# Side-chain changes in a nanobody against a PemK/MazF family toxin

The target was a type II toxin-antitoxin system PemK/MazF family toxin from a Chloroflexota bacterium.

Target sequence: MMNGWLSGHLCLTFVRRGNSNVVGDLVLAPLPFTDLSELKVRPVVVVADVGMRDWIVCQITSRWPERMLRIQIADSDLHNGNIRVISYARPDRIFTLNERVFRRTLGRLTDAKRDEILAAVRNLF

Starting nanobody (numbered sequentially, not by an antibody scheme): QVQLQESGGGLVQAGGSLRLSCAVSGITVSILNMYWYRQAPGKQRELVAIILLDKETDYADSAKGRFTISRDNTKNTVYLQMDNLKPEDTAVYYCNAKFAISSYWGQGTQVTVSS

Modelled complex:
């Protein structure tokens, strides 16, 4: 009931700024190039809440060799939204970000795909 | 080891200015995303300002137009210039560096704004 809509306010219709992120969200966020010289906005999966509006995210890429660690994400793996190209989560590419740097919500993963990605990140340790 | 040391806090009258410094050691500041957070008594720690490694900046709504984050790579130091201070800016201010999954914090510096 307290999660209802706030009508009549442009800023309040933007749920991302209303702090409704959850593990399994698919968002655009700036990540560093491998040489650490620049940032590029890329899709990421939110994988852990670490407090103070900080989150661990897992990088998504459109190209990653099958022989490498990857988890494919298809349109059927989303509750909402579309991935127009074949996309892969990279469980070995994880970053801590504040949600203020998130640019746009792209969708949310199904529970099954979310849990598969979380397990893969967990298994790295 | 990576260490962050804040300084420059203190007591100031409303309308005044302070400049906070965050000296970084153990890692070059130019490869970090750097943040200022603050925590008032009884409240959650909240984001104030961001400077990303490519120098893009962003600010909480409460700080826009009054606060300026900057970075000096030669001194390996990040600054928060705070102008037109208000009593509601009273808090402990924390510097934070993020690098990959790592998050490093300073000890905080107290800013007190009297009315």
């Amino acid at each position: 009931m307290m999660n209802g809509w706030l009508s009549g306010h442009l800023c309040l219709t933007f749920v991302r700024r209303g702090n409704s992120n959850v593990v399994g969200d698919l968002v655009l966020a700036p990540l560093p190039f491998t040489d650490l010289s620049e940032l590029k906005v890329r899709p990421v999966v939110v994988v852990a809440d670490v407090g103070m509006r900080d989150w661990i995210v897992c990088q998504i890429t459109s190209r990653w060799p099958e022989r490498m660690l990857r988890i494919q994400i298809a349109d059927s793996d989303l509750h909402n939204g579309n991935i127009r190209v074949i996309s892969y989560a990279r469980p070995d590419r994880i970053f801590t970000l504040n949600e203020r740097v998130f640019r746009r919500t792209l969708g949310r993963l199904t529970d099954a795909k979310r849990d598969e990605i979380l397990a893969a990140v967990r298994n790295l340790f | 080891q990576v260490q962050l040391q804040e300084s420059g806090g203190g007591l100031v009258q409303a309308g005044g200015s302070l400049r906070l410094s965050c000296a970084v050691s153990g890692i070059t500041v130019s490869i970090l995303n750097m943040y200022w957070y603050r925590q008032a008594p009884g409240k959650q720690r909240e984001l104030v300002a961001i400077i990303l490694l490519d120098k893009e900046t962003d600010y909480a709504d409460s700080a826009k137009g009054r606060f300026t984050i900057s970075r000096d790579n030669t001194k390996n130091t990040v600054y928060l210039q705070m102008d037109n201070l208000k009593p509601e800016d009273t808090a402990v201010y924390y510097c934070n560096a993020k690098f990959a999954i790592s998050s490093y914090w300073g000890q905080g510096t107290q800013v007190t704004v009297s009315s």

All structures and binding effects described here, however plausible, are computed predictions and were not measured.

1. For the changes Leu52→Phe and Ala100→Val, the predicted standing against the starting design was far lower. Binder Leu52, in CDR2, had rested against target Leu39, while Ala100, in CDR3, had formed a backbone-to-backbone hydrogen bond with target Thr96. The variant could not be placed reliably on the toxin. A larger ring or a branched side chain beside the backbone pairing may have caused crowding, and neither change was kept.

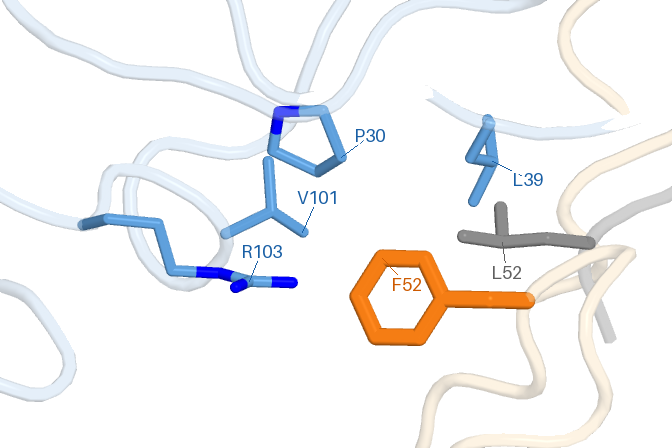
Binder Leu52→Phe with target Pro30, Leu39, Val101 and Arg103, showing the old side chain in gray, the new in orange and target residues in blue. Dashes in these pictures mark polar contacts in a single prediction; the discussion ignores those that don't recur across predictions.

2. Predicted affinity after Leu53→His and Asp58→Val stood far below that of the best design so far, still the starting nanobody. In CDR2, Leu53 had lain against target Glu38 and Leu39, and Asp58 had formed a salt bridge with target Arg100. No dependable complex emerged. Histidine is more polar than leucine and valine cannot pair with arginine, so either could have contributed.

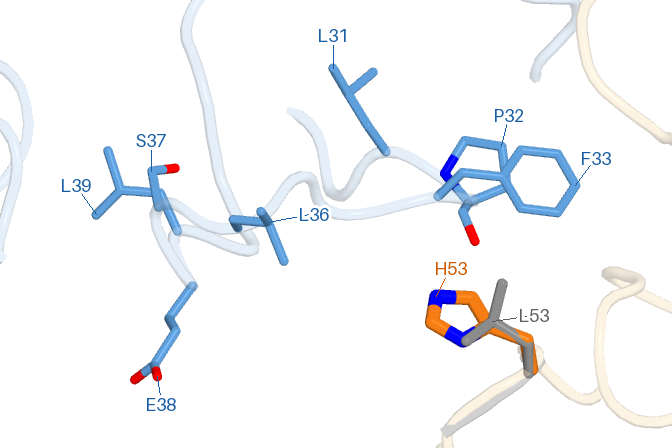
Binder Leu53→His with target Pro32, Leu36, Glu38 and Leu39.

3. With Phe99→Leu and Ile101→Leu in place, the binder was predicted to fall far short of the best design so far. In CDR3, Phe99 had touched target Leu36, while Ile101 had sat against target Ile94 and Phe95 and made a backbone hydrogen bond to Thr96. The new binding geometry was uncertain. Both replacements were hydrophobic, suggesting that shape mattered at one or both positions.

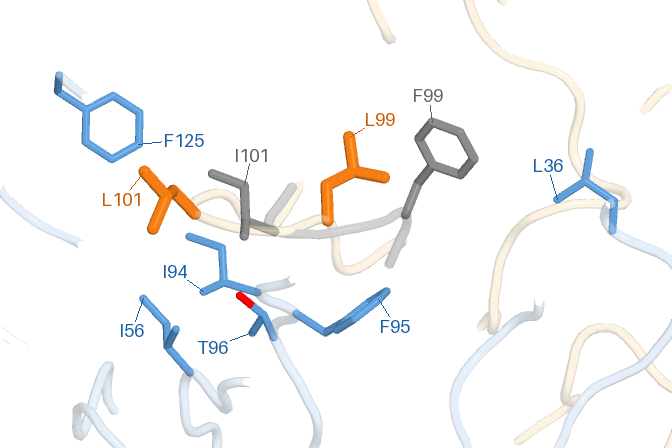
Binder Phe99→Leu and Ile101→Leu with target Leu36, Ile94, Phe95 and Thr96.

4. The CDR2 pair Leu53→Gly and Thr57→Ile had a predicted standing far behind the best design so far. Glycine removed the side chain that had met target Glu38 and Leu39, whereas binder Thr57 had made no lasting contact. The variant had no well-defined placement. Lost packing and a looser loop were plausible causes, although an indirect effect of isoleucine could not be excluded.

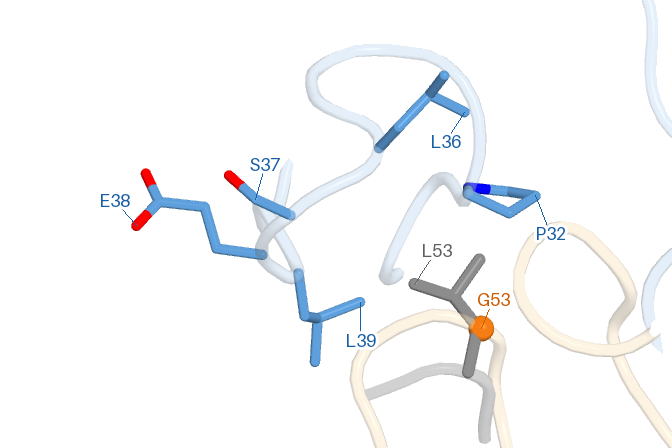
Binder Leu53→Gly with target Pro32, Leu36, Glu38 and Leu39.

5. Modelled affinity after Leu53→Lys and Phe99→Val lay far beneath that of the best design so far. Lysine brought a charge to a position beside target Glu38 and Leu39, and valine shortened the side chain that had reached target Leu36. Although lysine can pair with glutamate, no trustworthy structure supported such a bridge. The loss may have reflected poorer nonpolar contact with the target leucines.

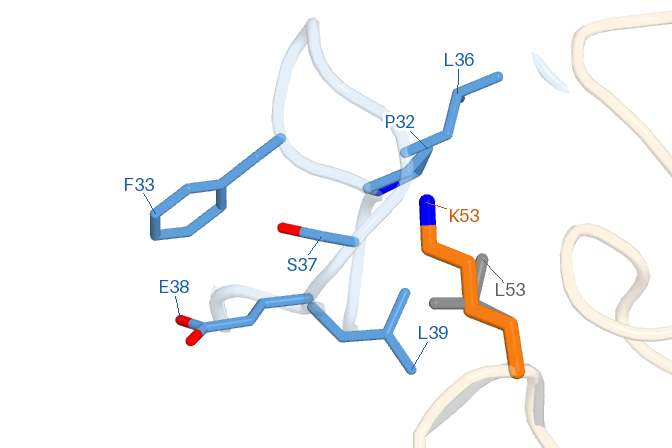
Binder Leu53→Lys, laid onto the earlier design's pose, with target Leu36, Glu38 and Leu39.

6. With Ile31→Tyr and Ile101→Tyr in place, the binder was predicted to underperform the best design so far by a wide margin. Ile31, in CDR1, had contacted target Leu36, and binder Ile101 had fitted against the target strand from Ile94 to Thr96. The new contacts were unresolved. A bulky ring may have disturbed the fit along that strand, but this variant did not separate the two tyrosines.

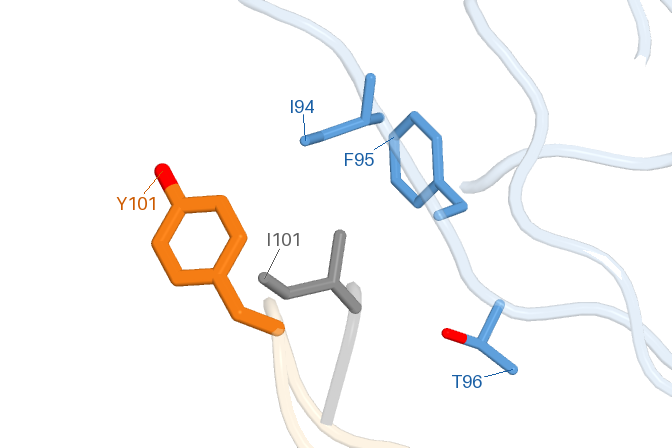
Binder Ile101→Tyr, laid onto the earlier design's pose, with target Ile94, Phe95 and Thr96.

7. For Leu52→Ile and Ala100→Gly, the predicted standing against the best design so far was lower, though less drastically than for the preceding variants. Isoleucine moved the branch point of the side chain that had met target Leu39. Glycine could in principle still bond to the backbone of target Thr96, but its flexibility might have made that pairing costlier. The modelled complex was too uncertain to confirm either effect.

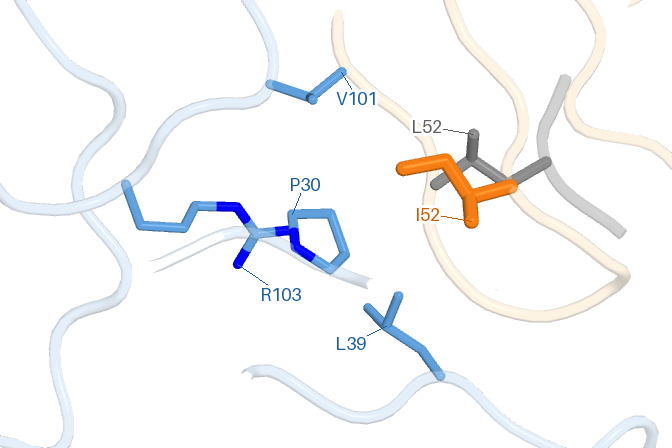
Binder Leu52→Ile with target Pro30, Leu39, Val101 and Arg103.

8. Computed affinity after Phe99→Ser and Ile101→Leu stood far below that of the best design so far. Small, polar serine replaced the ring beside target Leu36, and leucine reshaped the side chain facing target Ile94 and Phe95. No clear binding mode resulted. Ile101→Leu was shared with variant 3, which cast suspicion on it, but both variants had also lost binder Phe99.

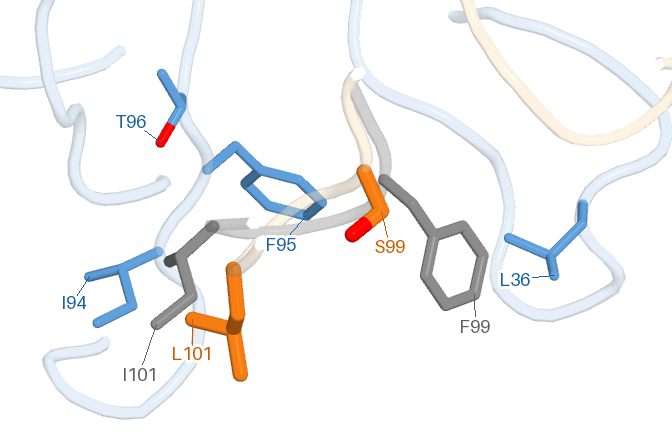
Binder Phe99→Ser and Ile101→Leu, laid onto the earlier design's pose, with target Leu36, Ile94, Phe95 and Thr96.

9. With Ile50→Asn and Leu53→Val in place, the binder was expected to perform far worse than the best design so far. Ile50, in CDR2, had leaned on target Arg100 and Val101, and binder Leu53 on target Glu38 and Leu39. The variant's orientation was doubtful. Polar asparagine may have suited the target valine poorly, and the shorter side chain at binder position 53 may have lacked reach.

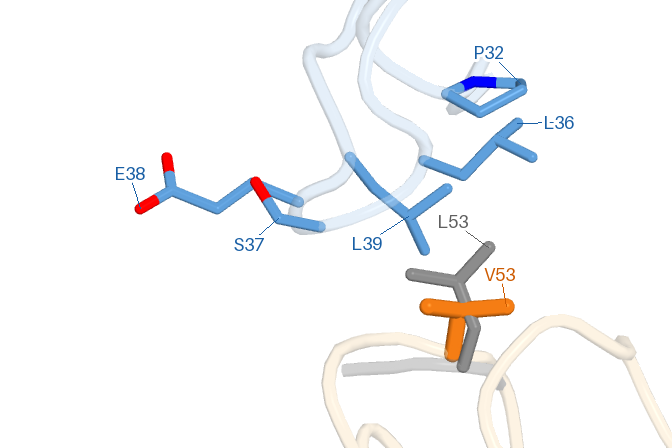
Binder Leu53→Val, laid onto the earlier design's pose, with target Leu36, Glu38 and Leu39.

10. The changes Leu52→Ile and Leu53→Tyr left the variant's predicted standing far behind the best design so far. These neighboring binder leucines had both contacted target Leu39, and no reliable arrangement was found for their replacements. Branching near the backbone, a large rigid ring, or both may have spoiled the fit against this target loop.

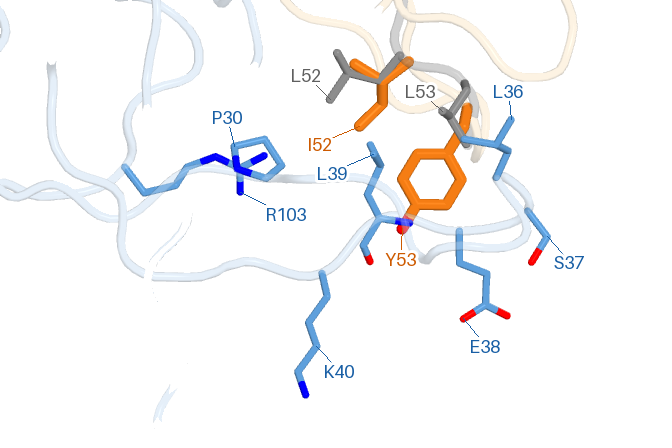
Binder Leu52→Ile and Leu53→Tyr, laid onto the earlier design's pose, with target Pro30, Leu36, Glu38 and Leu39.

11. Predicted affinity after Ile50→Met and Tyr59→Asp fell far below that of the best design so far. Binder Ile50 had met target Arg100 and Val101, and Tyr59, also in CDR2, had made a backbone hydrogen bond to that arginine. The variant could not be positioned with confidence. The old contacts did not explain the loss, since methionine remained hydrophobic and aspartate retained the backbone groups.

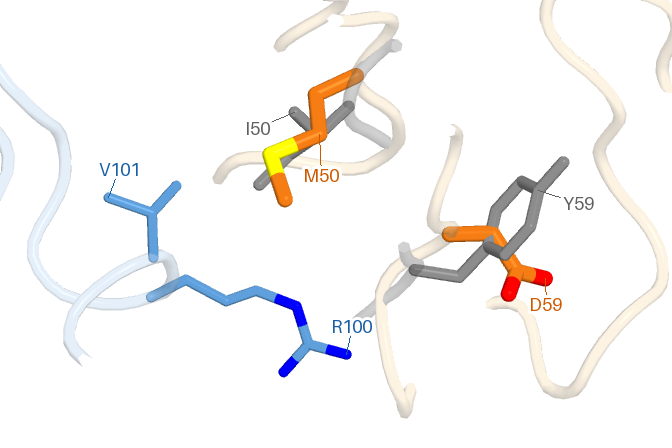
Binder Ile50→Met and Tyr59→Asp with target Arg100 and Val101.

12. With the CDR2 changes Asp54→Gly and Asp58→Asn in place, the binder was predicted to roughly match the best design so far. Gly54 only grazed target Leu39, against which the aspartate had rested, and Asn58 replaced the salt bridge to target Arg100 with a hydrogen bond. Binder Lys98 gained packing against the target's Asp54 and lost it against Leu97. A neutral polar partner for the arginine thus appeared tolerable in this combination. The starting design was retained.

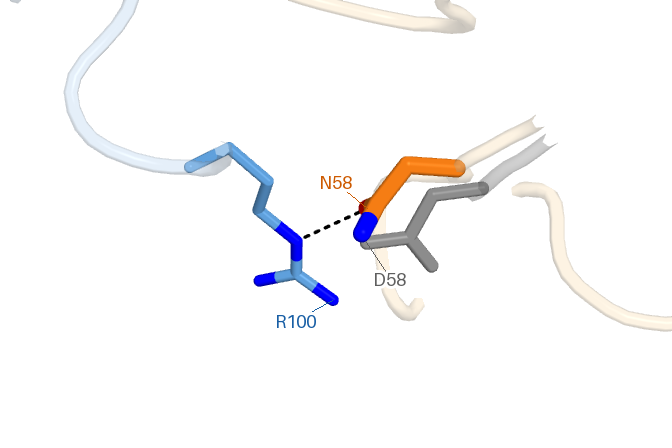
Binder Asp58→Asn with target Arg100.

13. For Asn33→Tyr and Leu53→Met, the predicted standing against the best design so far was higher. Asn33, in CDR1, had only brushed target Leu39, whereas tyrosine hydrogen-bonded to the backbone of target Pro30 and lay against Pro32, Leu39 and Leu97. Binder Met53 kept contact with target Leu39 and exchanged Glu38 for Pro32 and Leu36. Binder Leu47 also gained packing against target Asn98, as did binder Lys98 against target Asp54. The ring and the flexible methionine probably covered the proline- and leucine-rich surface more fully, though their contributions could not be separated. Both changes were carried forward.

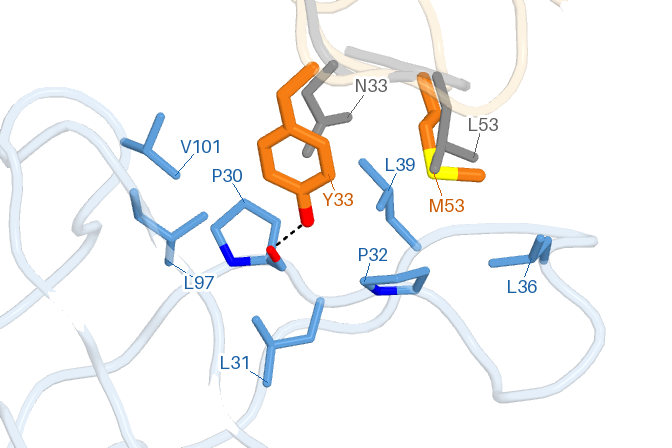
Binder Asn33→Tyr and Leu53→Met with target Pro30, Pro32, Leu36, Leu39 and Leu97.

14. Modelled affinity after Tyr33→Arg and Ala100→Gly stood far below that of the best design so far, now variant 13. Arginine put a charge where tyrosine had met the nonpolar target residues Pro32, Leu39 and Leu97, which was probably unfavorable. Glycine, as in variant 7, may have loosened the backbone pairing with target Thr96. No credible bound structure was available to distinguish these explanations.

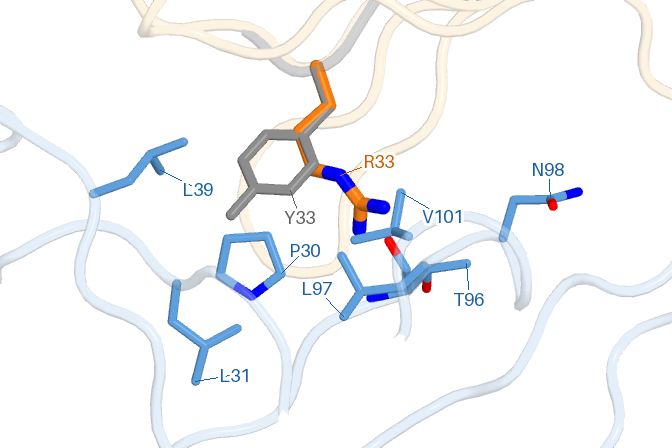
Binder Tyr33→Arg, laid onto the earlier design's pose, with target Pro30, Leu39 and Leu97.

15. With Tyr33→Asn and Lys98→Arg in place, the binder was predicted to trail far behind the best design so far. The reversion removed the side chain that had reached target Pro30 and its nonpolar surroundings. Lys98, in CDR3, had formed a salt bridge with target Asp54 and lain along Thr96 and Leu97. The new geometry was indeterminate. Because the starting design had accommodated Asn33, arginine's larger head group may have added to the loss despite preserving the charge.

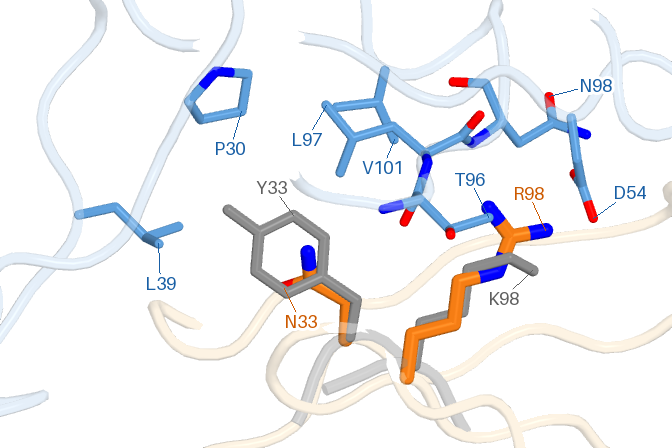
Binder Tyr33→Asn and Lys98→Arg, laid onto the earlier design's pose, with target Pro30, Leu39, Asp54, Thr96 and Leu97.

16. The pair Tyr33→Lys and Tyr59→Asp had a predicted standing far beneath the best design so far. Lysine, like arginine, probably suited the nonpolar surface around target Pro32 and Leu97 poorly, although the variant's contacts could not be established. Aspartate at binder position 59, whose backbone had bonded to target Arg100, had also appeared in variant 11 and may have been a separate liability.

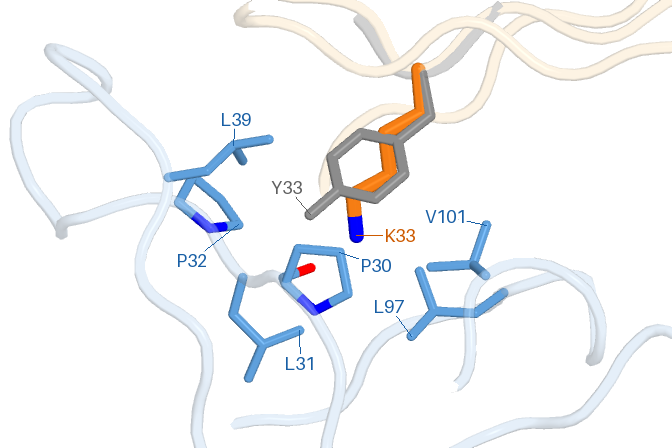
Binder Tyr33→Lys, laid onto the earlier design's pose, with target Pro30, Pro32, Leu39 and Leu97.

17. Computed affinity after Tyr33→Trp and Phe99→Asp lay far below that of the best design so far. Tryptophan was aromatic but larger, and lacked the hydroxyl that had presumably bonded to target Pro30. Aspartate introduced a charge where the starting design's phenylalanine had touched target Leu36. With no convincing complex and both changes made together, tryptophan could not be judged alone.

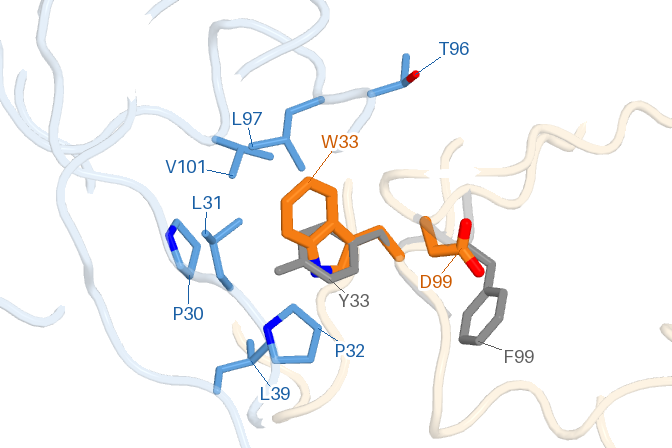
Binder Tyr33→Trp and Phe99→Asp, laid onto the earlier design's pose, with target Pro30, Pro32, Leu39, Thr96 and Leu97.

18. With Ile50→Met and Lys98→His in place, the binder was predicted to outperform the best design so far. Met50 kept isoleucine's contacts with target Arg100 and Val101. Binder His98 exchanged the salt bridge to target Asp54 for a hydrogen bond, added another to the backbone of target Thr96, and stayed against Thr96 and Leu97. In the binder framework, Tyr37 lost its hydrogen bond to target Asp54 but gained contact with target Met52. Binder Leu47 and Leu52 lost contact with target Asn98 and Pro30, respectively. The compact histidine ring may have suited this partly polar site by linking an acid and a strand, though its effect was not isolated. Methionine's acceptance here pointed to Tyr59→Asp as the likelier problem in variant 11. Met50 and His98 were both kept.

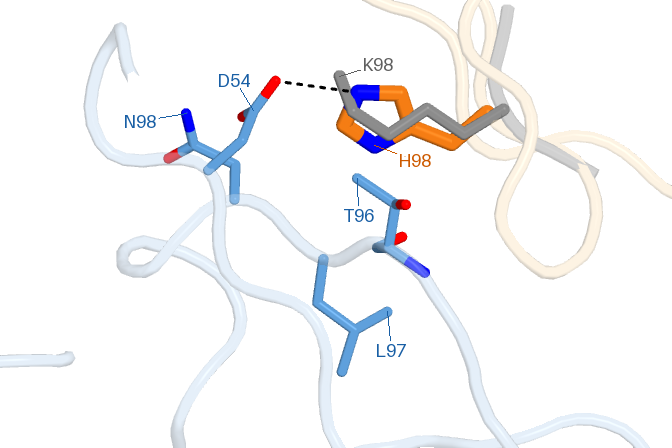
Binder Lys98→His with target Asp54, Thr96, Leu97 and Asn98.

19. For Ile31→Tyr and Tyr59→Met, the predicted standing was above the best design so far, variant 18. Binder Tyr31 retained the contact with target Leu36 and extended it to Ser37, which binder Met53 now also touched. Binder Met59 preserved the backbone hydrogen bond to target Arg100, so that bond did not require an aromatic side chain. Broader coverage of the target loop was a plausible, though unisolated, source of the gain. The result also suggested that Ile101→Tyr had been the damaging change in variant 6. Tyr31 and Met59 were both retained.

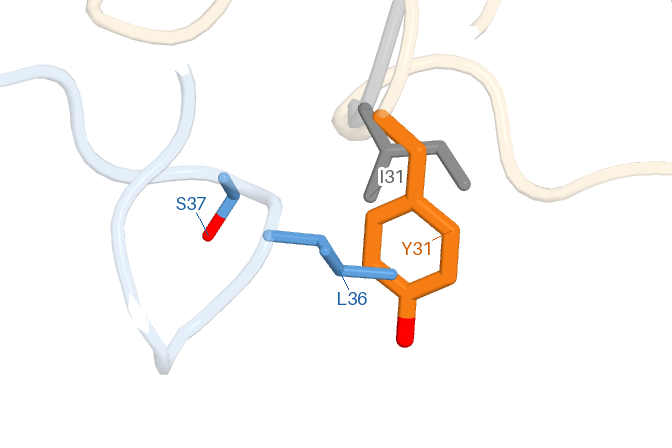
Binder Ile31→Tyr with target Leu36 and Ser37.

Variant 19 was the best design overall, with a confidently modelled interface and predicted binding far better than that of the starting nanobody. It carried Ile31→Tyr, Asn33→Tyr, Ile50→Met, Leu53→Met, Tyr59→Met and Lys98→His.

Final sequence: QVQLQESGGGLVQAGGSLRLSCAVSGITVSYLYMYWYRQAPGKQRELVAMILMDKETDMADSAKGRFTISRDNTKNTVYLQMDNLKPEDTAVYYCNAHFAISSYWGQGTQVTVSS

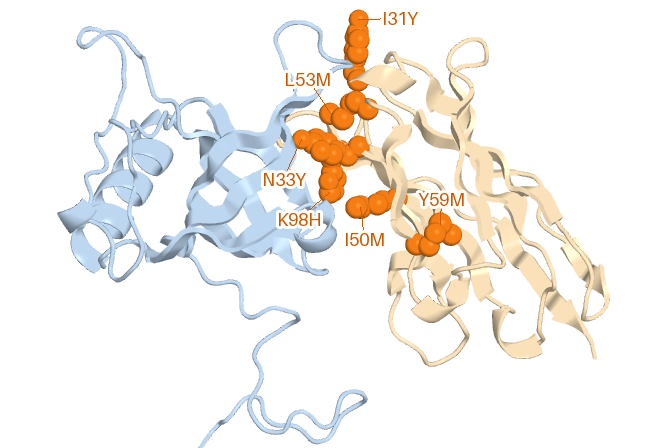
The whole final complex, with the target in pale blue, the binder in pale orange and side chains that differ from the start as orange spheres.

Against this toxin, the predictions favored uncharged side chains covering the surface formed by target Pro30, Pro32, Leu36, Ser37, Leu39 and Leu97. The preferred binder residues were tyrosine at 31, tyrosine at 33 for both packing and a hydrogen bond to the target backbone, leucine at 52, and flexible methionine at 53. Along the target strand from Ile94 to Leu97, the predictions favored a compact hydrogen-bonding histidine at binder position 98, which also reached target Asp54, and the original Ala100 and Ile101, whose backbones bonded to target Thr96.

Around target Arg100 and Val101, they favored a hydrophobic residue at binder position 50, aspartate or asparagine at 58, and an intact backbone hydrogen bond from 59. Binder Glu56 paired with target Arg103, while binder Tyr35, Tyr37, Arg45 and Trp105 covered target Asn98 and Met52, although these positions were never varied.

The predictions disfavored designs with a positive charge at binder position 33, a short, charged or aromatic residue at 53, asparagine at 50, valine at 58, aspartate at 59 or arginine at 98, as well as every design altered at 52 or at 99 to 101. Because all changes came in pairs, these preferences for individual positions remained inferences.